# Fitting a minibinder to a STAS/SEC14 domain

How can a small protein cover a greasy surface while also satisfying the backbone groups and charges around it? That is the problem posed by this site on a STAS/SEC14 domain-containing protein from a Gammaproteobacteria bacterium, where hydrophobic helices lie beside an exposed strand edge and acidic loops.

Target sequence: MIERNVYNKGQLIVTRLSGKVHGQEIFDHLFWLIDSHNIGEVKSNYDQVVYAEDIESITIDEADVHRIMEVSTGLGQARGRFRTAIVGVEPFGVKLAQLYQSLSQDAEREVELCDDLASAFAWLRYENPDPEKYR

Starting binder, 69 residues: SEVPRFAEGLDLSLDKDGNPVIIVTDPDTGELLYKEIVKKSEAKSPFDLQMRVLKSVLLAMVEWQKAQQ

Predicted structure:
Amino acid sequence: MIERNVYNKGQLIVTRLSGKVHGQEIFDHLFWLIDSHNIGEVKSNYDQVVYAEDIESITIDEADVHRIMEVSTGLGQARGRFRTAIVGVEPFGVKLAQLYQSLSQDAEREVELCDDLASAFAWLRYENPDPEKYR
Amino acid sequence: SEVPRFAEGLDLSLDKDGNPVIIVTDPDTGELLYKEIVKKSEAKSPFDLQMRVLKSVLLAMVEWQKAQQ
Repeated sequence: MIERNVYNKGQLIVTRLSGKVHGQEIFDHLFWLIDSHNIGEVKSNYDQVVYAEDIESITIDEADVHRIMEVSTGLGQARGRFRTAIVGVEPFGVKLAQLYQSLSQDAEREVELCDDLASAFAWLRYENPDPEKYR
Repeated sequence: SEVPRFAEGLDLSLDKDGNPVIIVTDPDTGELLYKEIVKKSEAKSPFDLQMRVLKSVLLAMVEWQKAQQ
């Protein structure tokens, strides 16, 4: 499952991954990001927290990969610098984030692996937008 | 938790020219399931390079899932 919440008038997005994750959900989330930016509900220089809880599986096929990549090109348009804090991801996500950090000192997207949600919000310089939900 | 077997066989590295190298092996048998070198020179931007790496990792996951069947 992929869930999302928008805070600070589109400046902060918190994305939660849990349980069974399908390629269609990854596509739908990315499409939602592009659409929300186009209608002005998410800012072009948004910050994001991505956190995982008890991921059971990720199911994806080749058609899903192609759809995800097509929609992802819309995210690469000229934007201000934006930051992604990553929490609780599984070991492959850690490996991916570490490779991104080694490639991307000057990338439009800064990526940081954080130990917990408190560290993620601190790195992004936000107060926790929902302390009951994000403990 | 999670499905850790894909990650256990996943190797993400840089070659001598700074090109991302994506390798997946079966952690039980050592069989090579996927290999790709993502050419840094073909990327249009640092973000495009990140997306090309993501694509390769997702395709590697597809090949790994096929091998589990």

All structures and binding effects here are computed, not measured. Substitutions are made in the binder, and each design is compared with the reference, the best design so far.

## 1. Positions 2 and 50

Q: What happens on changing glutamate 2 to asparagine and glutamine 50 to alanine?

A: Computed binding hardly moves, so the reference stays. Position 2 only grazes the target's Glu56 either way. Ala50 still rests on the target's Tyr100 but loses a backbone hydrogen bond to it.

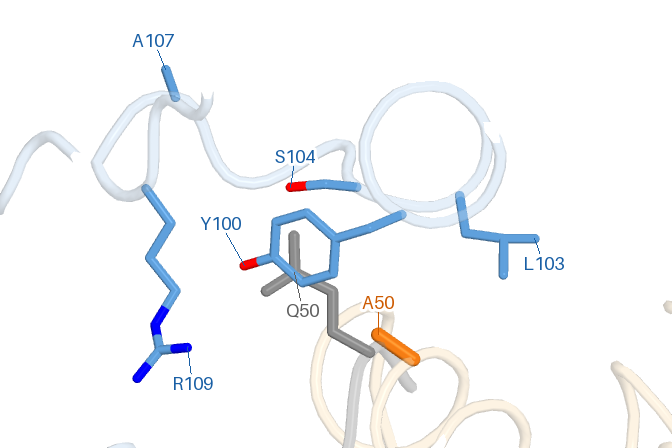
Glutamine 50 to alanine near the target's Tyr100, with the old side chain gray, the new one orange and target residues blue. Dashes in these pictures mark polar contacts in a single prediction; the discussion ignores those that don't recur across predictions.

## 2. Position 14

Q: Does changing leucine 14 to isoleucine matter?

A: The predicted effect is neutral, and the substitution is dropped. From the binder's first strand, both isomers cover the target's Leu99 and Leu103.

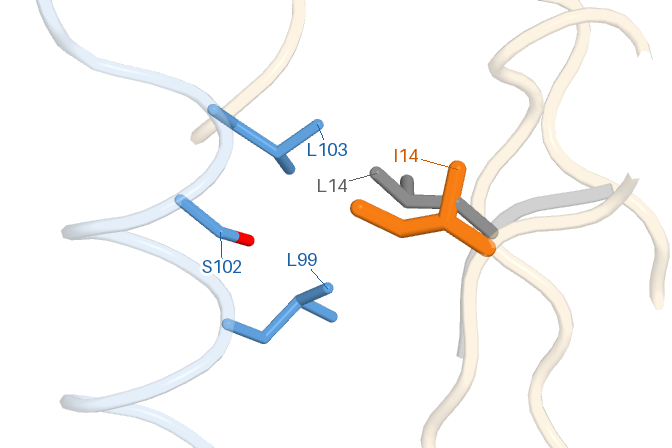
Leucine 14 to isoleucine beside the target's Leu99 and Leu103.

## 3. Positions 2 and 50

Q: What about glutamate 2 to glutamine with glutamine 50 to arginine?

A: The pair is expected to enhance affinity and enters the reference. Arg50, on the binder's second helix, keeps both interactions with the target's Tyr100 and adds a salt bridge to its Glu110. Gln2 still just brushes the target's Glu56. The bridge may help, but neither substitution is tested alone.

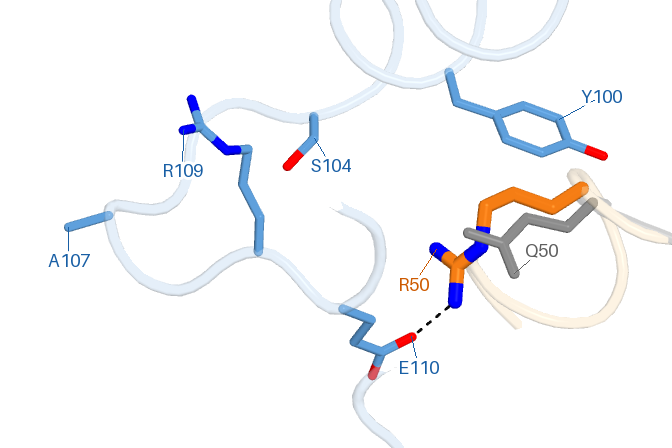
Glutamine 50 to arginine near the target's Tyr100, Arg109 and Glu110.

## 4. Positions 6 and 7

Q: How does the first helix take phenylalanine 6 to tyrosine and alanine 7 to arginine?

A: Predicted affinity is similar, so neither is kept. Tyr6 leaves the target's Phe92 for Ser57. Arg7 forms a salt bridge with the target's Glu90 but gives up contacts with Pro91, Phe92 and Lys95. Gains and losses may cancel.

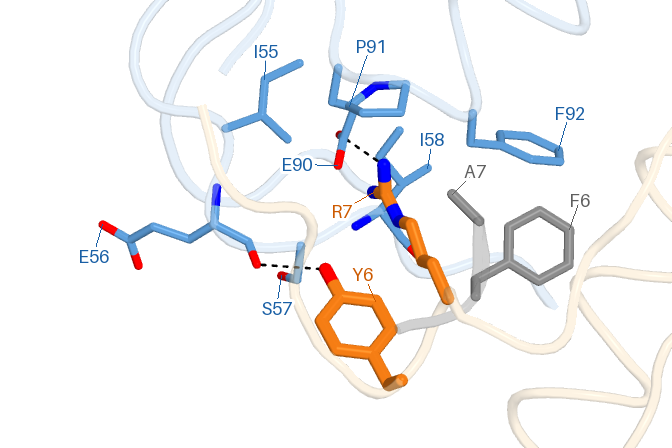
Phenylalanine 6 to tyrosine and alanine 7 to arginine near the target's Ser57, Glu90 and Phe92.

## 5. Positions 2 and 20

Q: What follows from glutamine 2 to isoleucine and proline 20 to phenylalanine?

A: Computed binding goes down sharply, and both are discarded. Pro20, on the second strand, lies against the target's Leu103, whereas Phe20 finds no lasting contact and the binder shifts. Ile2 remains peripheral. The ring may fit poorly, though the two effects cannot be separated.

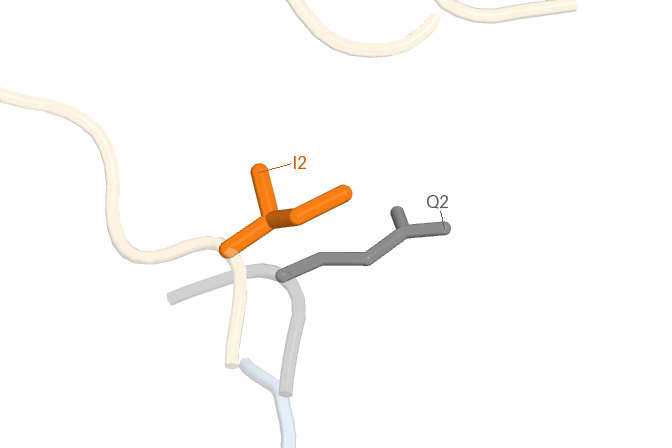
Glutamine 2 to isoleucine, with no target residue close enough to be drawn.

## 6. Position 65

Q: What does changing glutamine 65 to tryptophan do?

A: It is predicted to impair binding, so glutamine stays. Its amide hydrogen-bonds to the target's backbone at both Ile58 and Ile60. Tryptophan leans on Ile58 and keeps only that bond, probably because an indole can donate but lacks the amide's accepting oxygen.

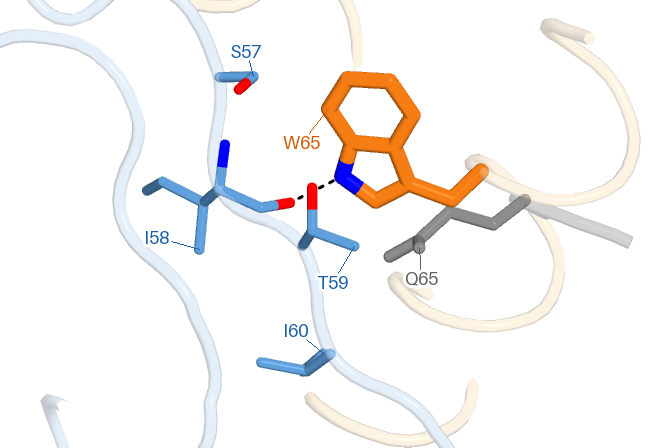
Glutamine 65 to tryptophan beside the target's Ile58 and Ile60.

## 7. Positions 47 and 58

Q: And phenylalanine 47 to arginine with leucine 58 to phenylalanine?

A: Little change in affinity is expected, and the reference stands. Arg47 only skims the target's Gly76, where the ring had rested. Phe58 keeps the target's Ile60 and Val65 and also reaches Ile26 and Met69, so this pocket appears to have spare room.

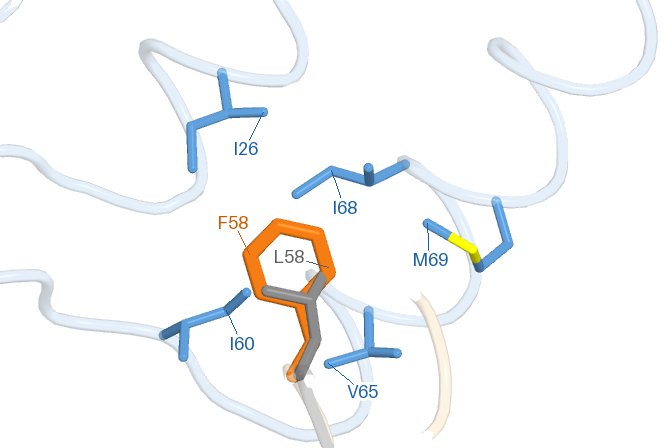
Leucine 58 to phenylalanine among the target's Ile26, Ile60, Val65 and Met69.

## 8. Position 58

Q: What comes of changing leucine 58 to isoleucine?

A: The predicted effect is negative, and leucine is retained. The target's Ile60 and Val65 are still touched, but the binder's Met51 loses the target's Met69, and its Met61 loses the target's Ile60. Branching next to the backbone, absent in leucine and phenylalanine, may unsettle the helix.

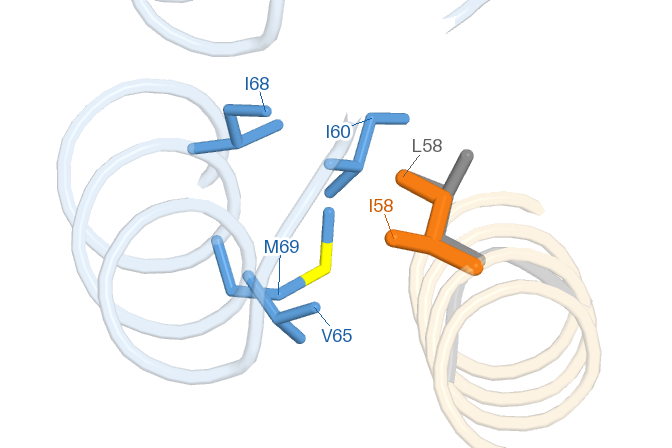
Leucine 58 to isoleucine beside the target's Ile60 and Val65.

## 9. Position 4

Q: How does proline 4 to aspartate fare?

A: Computed binding goes up, making this the reference. Proline scarcely meets the target's Glu90, and aspartate puts a like charge near it, so the direct contact cannot explain the gain. The first helix may settle differently, since the binder's Gln2 now forms a backbone-to-backbone hydrogen bond with the target's Glu56.

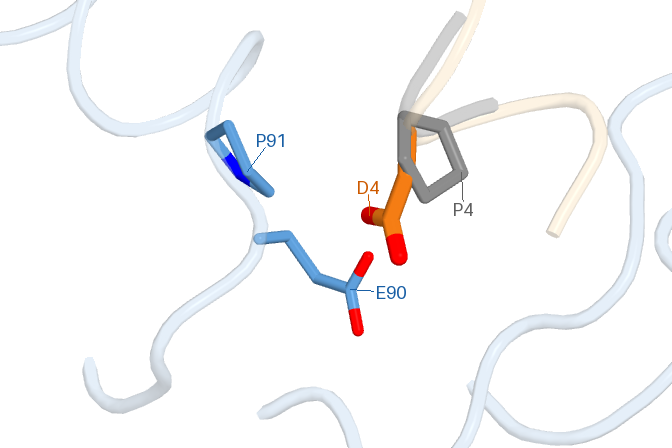
Proline 4 to aspartate near the target's Glu90 and Pro91.

## 10. Position 62

Q: What is the effect of valine 62 to isoleucine?

A: It is expected to reduce affinity and is set aside. The longer side chain adds the target's Glu62 to its contacts with Ile60 and Asp61, but the binder's Gln65 loses its bond to the target's Ile60 backbone. The extra carbon may prop the helix away.

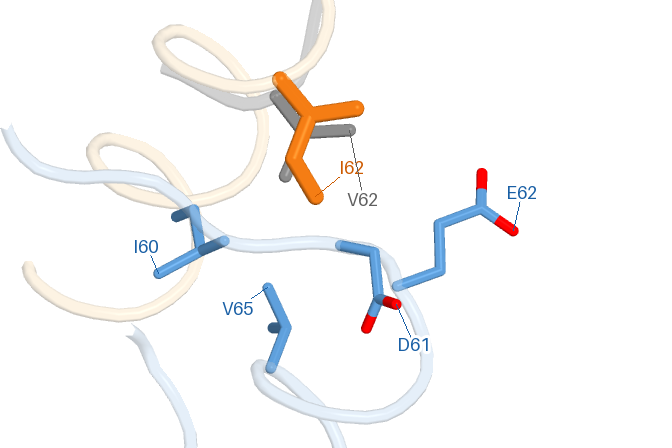
Valine 62 to isoleucine against the target's Ile60, Asp61 and Glu62.

## 11. Position 3

Q: What if we change valine 3 to proline?

A: Predicted binding holds level, and valine stays. Proline loses the target's Ile55 but keeps Ser57, Ile58 and Phe92. A helix's first turn generally tolerates proline.

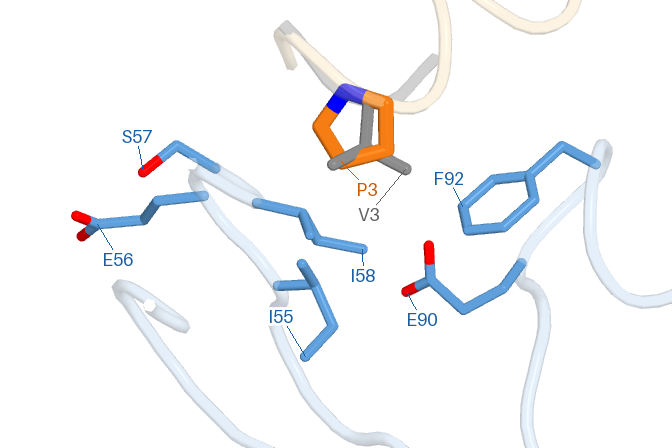
Valine 3 to proline near the target's Ile55, Ser57, Ile58 and Phe92.

## 12. Positions 6 and 20

Q: Where do phenylalanine 6 to leucine and proline 20 to lysine lead?

A: The predicted effect is negligible, so neither is adopted. Leu6 preserves the contact with the target's Phe92. Lys20 lies along the target's Leu103 and hydrogen-bonds to Ser102, while the binder's Leu12 and Leu14 each lose a hydrophobic contact.

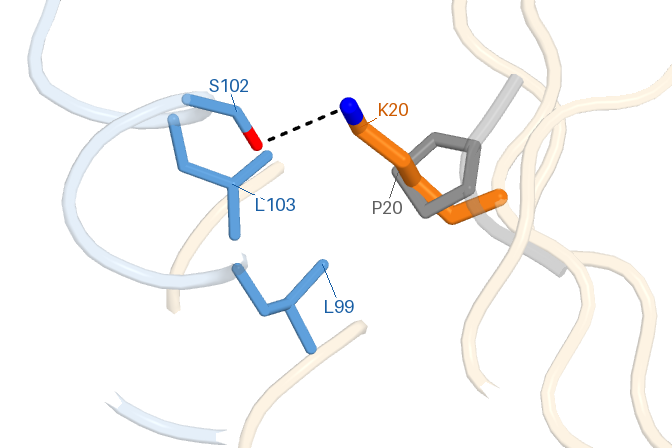
Proline 20 to lysine beside the target's Ser102 and Leu103.

## 13. Positions 3 and 4

Q: What about valine 3 to alanine with aspartate 4 to alanine?

A: Computed binding is about the same, leaving the reference in place. Ala3 trades the target's Ile55, Ser57, Ile58 and Phe92 for Glu90, and Ala4 removes the like charge near Glu90. Relieved repulsion may offset the lost packing.

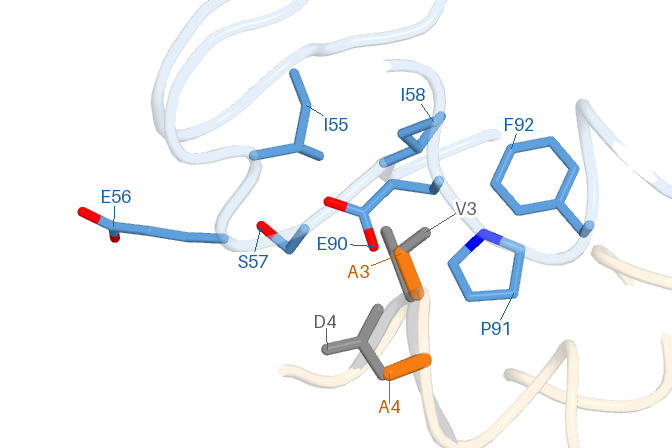
Valine 3 and aspartate 4 to alanine near the target's Ile58, Glu90 and Phe92.

## 14. Position 51

Q: What happens with methionine 51 to glutamine?

A: This is predicted to improve binding and joins the reference. Methionine rests against the target's Met69 and Ser72. Glutamine keeps the Met69 contact and hydrogen-bonds to Ser72 and Thr73, so an amide seems the better partner for these hydroxyl-bearing residues.

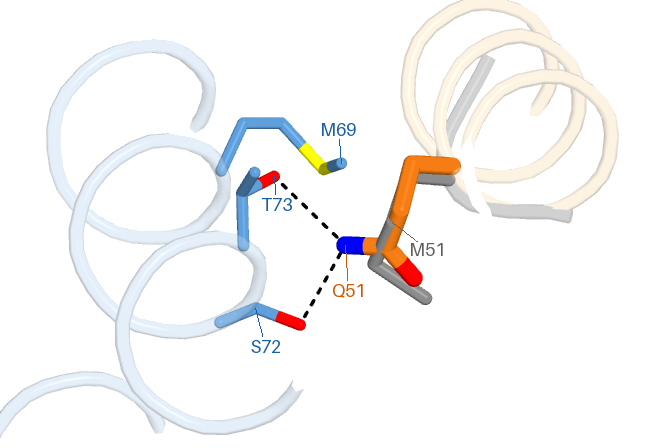
Methionine 51 to glutamine beside the target's Met69, Ser72 and Thr73.

## 15. Position 61

Q: Does methionine 61 to phenylalanine make a difference?

A: No clear change in affinity is predicted, and methionine remains. The ring keeps the target's Ile58 and Ile60 but misses Phe92, while hydrogen bonds elsewhere are both gained and lost.

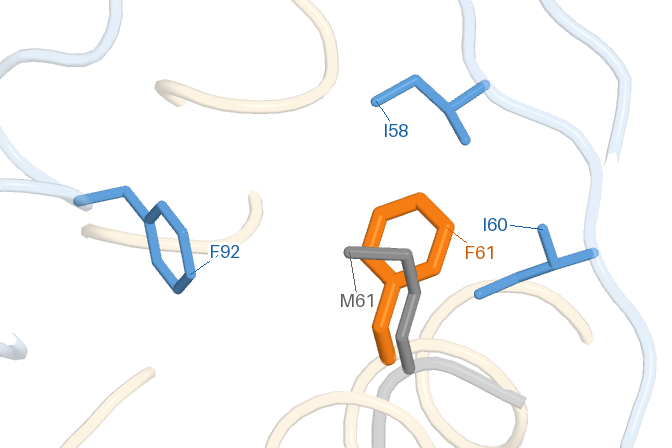
Methionine 61 to phenylalanine near the target's Ile58, Ile60 and Phe92.

## 16. Positions 12 and 55

Q: What results from leucine 12 to valine and lysine 55 to arginine?

A: The predicted effect is strongly negative, and neither is kept. Leu12 spans the target's Lys95 and Leu99, but the shorter valine holds neither, and the binder moves. Arg55 touches the target's Met69 just as lysine does. That points toward position 12, without isolating it.

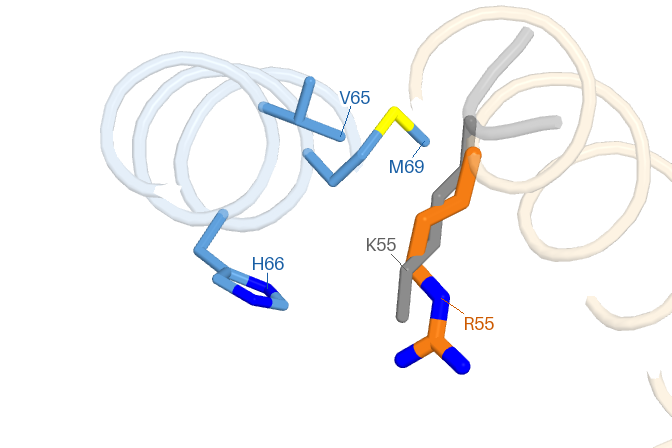
Lysine 55 to arginine near the target's Val65, His66 and Met69.

## What the predictions favor

The best design is number 14, carrying glutamate 2 to glutamine, proline 4 to aspartate, glutamine 50 to arginine and methionine 51 to glutamine. Its modelled interface is confident, and it is predicted to bind far better than the start.

Final sequence: SQVDRFAEGLDLSLDKDGNPVIIVTDPDTGELLYKEIVKKSEAKSPFDLRQRVLKSVLLAMVEWQKAQQ

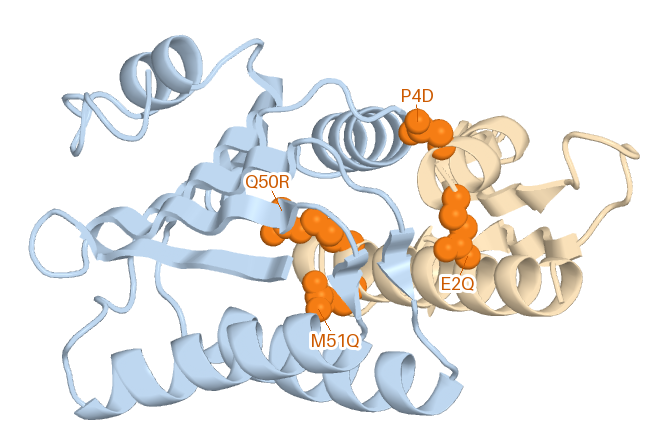
The final complex, with the target pale blue, the binder pale orange and side chains that differ from the start as orange spheres.

The predictions favor a hydrophobic center. The binder's Leu58, Met61 and Val62 gather around the target's Ile60, its Phe6 and Ala7 cover the target's Phe92, and its Leu12, Leu14 and Pro20 lie along the target's Lys95, Leu99 and Leu103.

At the edges, they favor amides: the binder's Gln65 for the target's strand backbone, and its Gln51 for the target's Ser72 and Thr73. The binder's Asp4 is also favored, perhaps for structural reasons. So is Arg50 together with Gln2, although in the final model Arg50 lies against the target's Tyr100 and Arg109 without the earlier salt bridge.

Binder positions 3, 6, 14 and 61 tolerate some variation. The predictions disfavor isoleucine at 58 or 62 and tryptophan at 65 and, on the less certain evidence of paired substitutions, valine at 12 and phenylalanine at 20.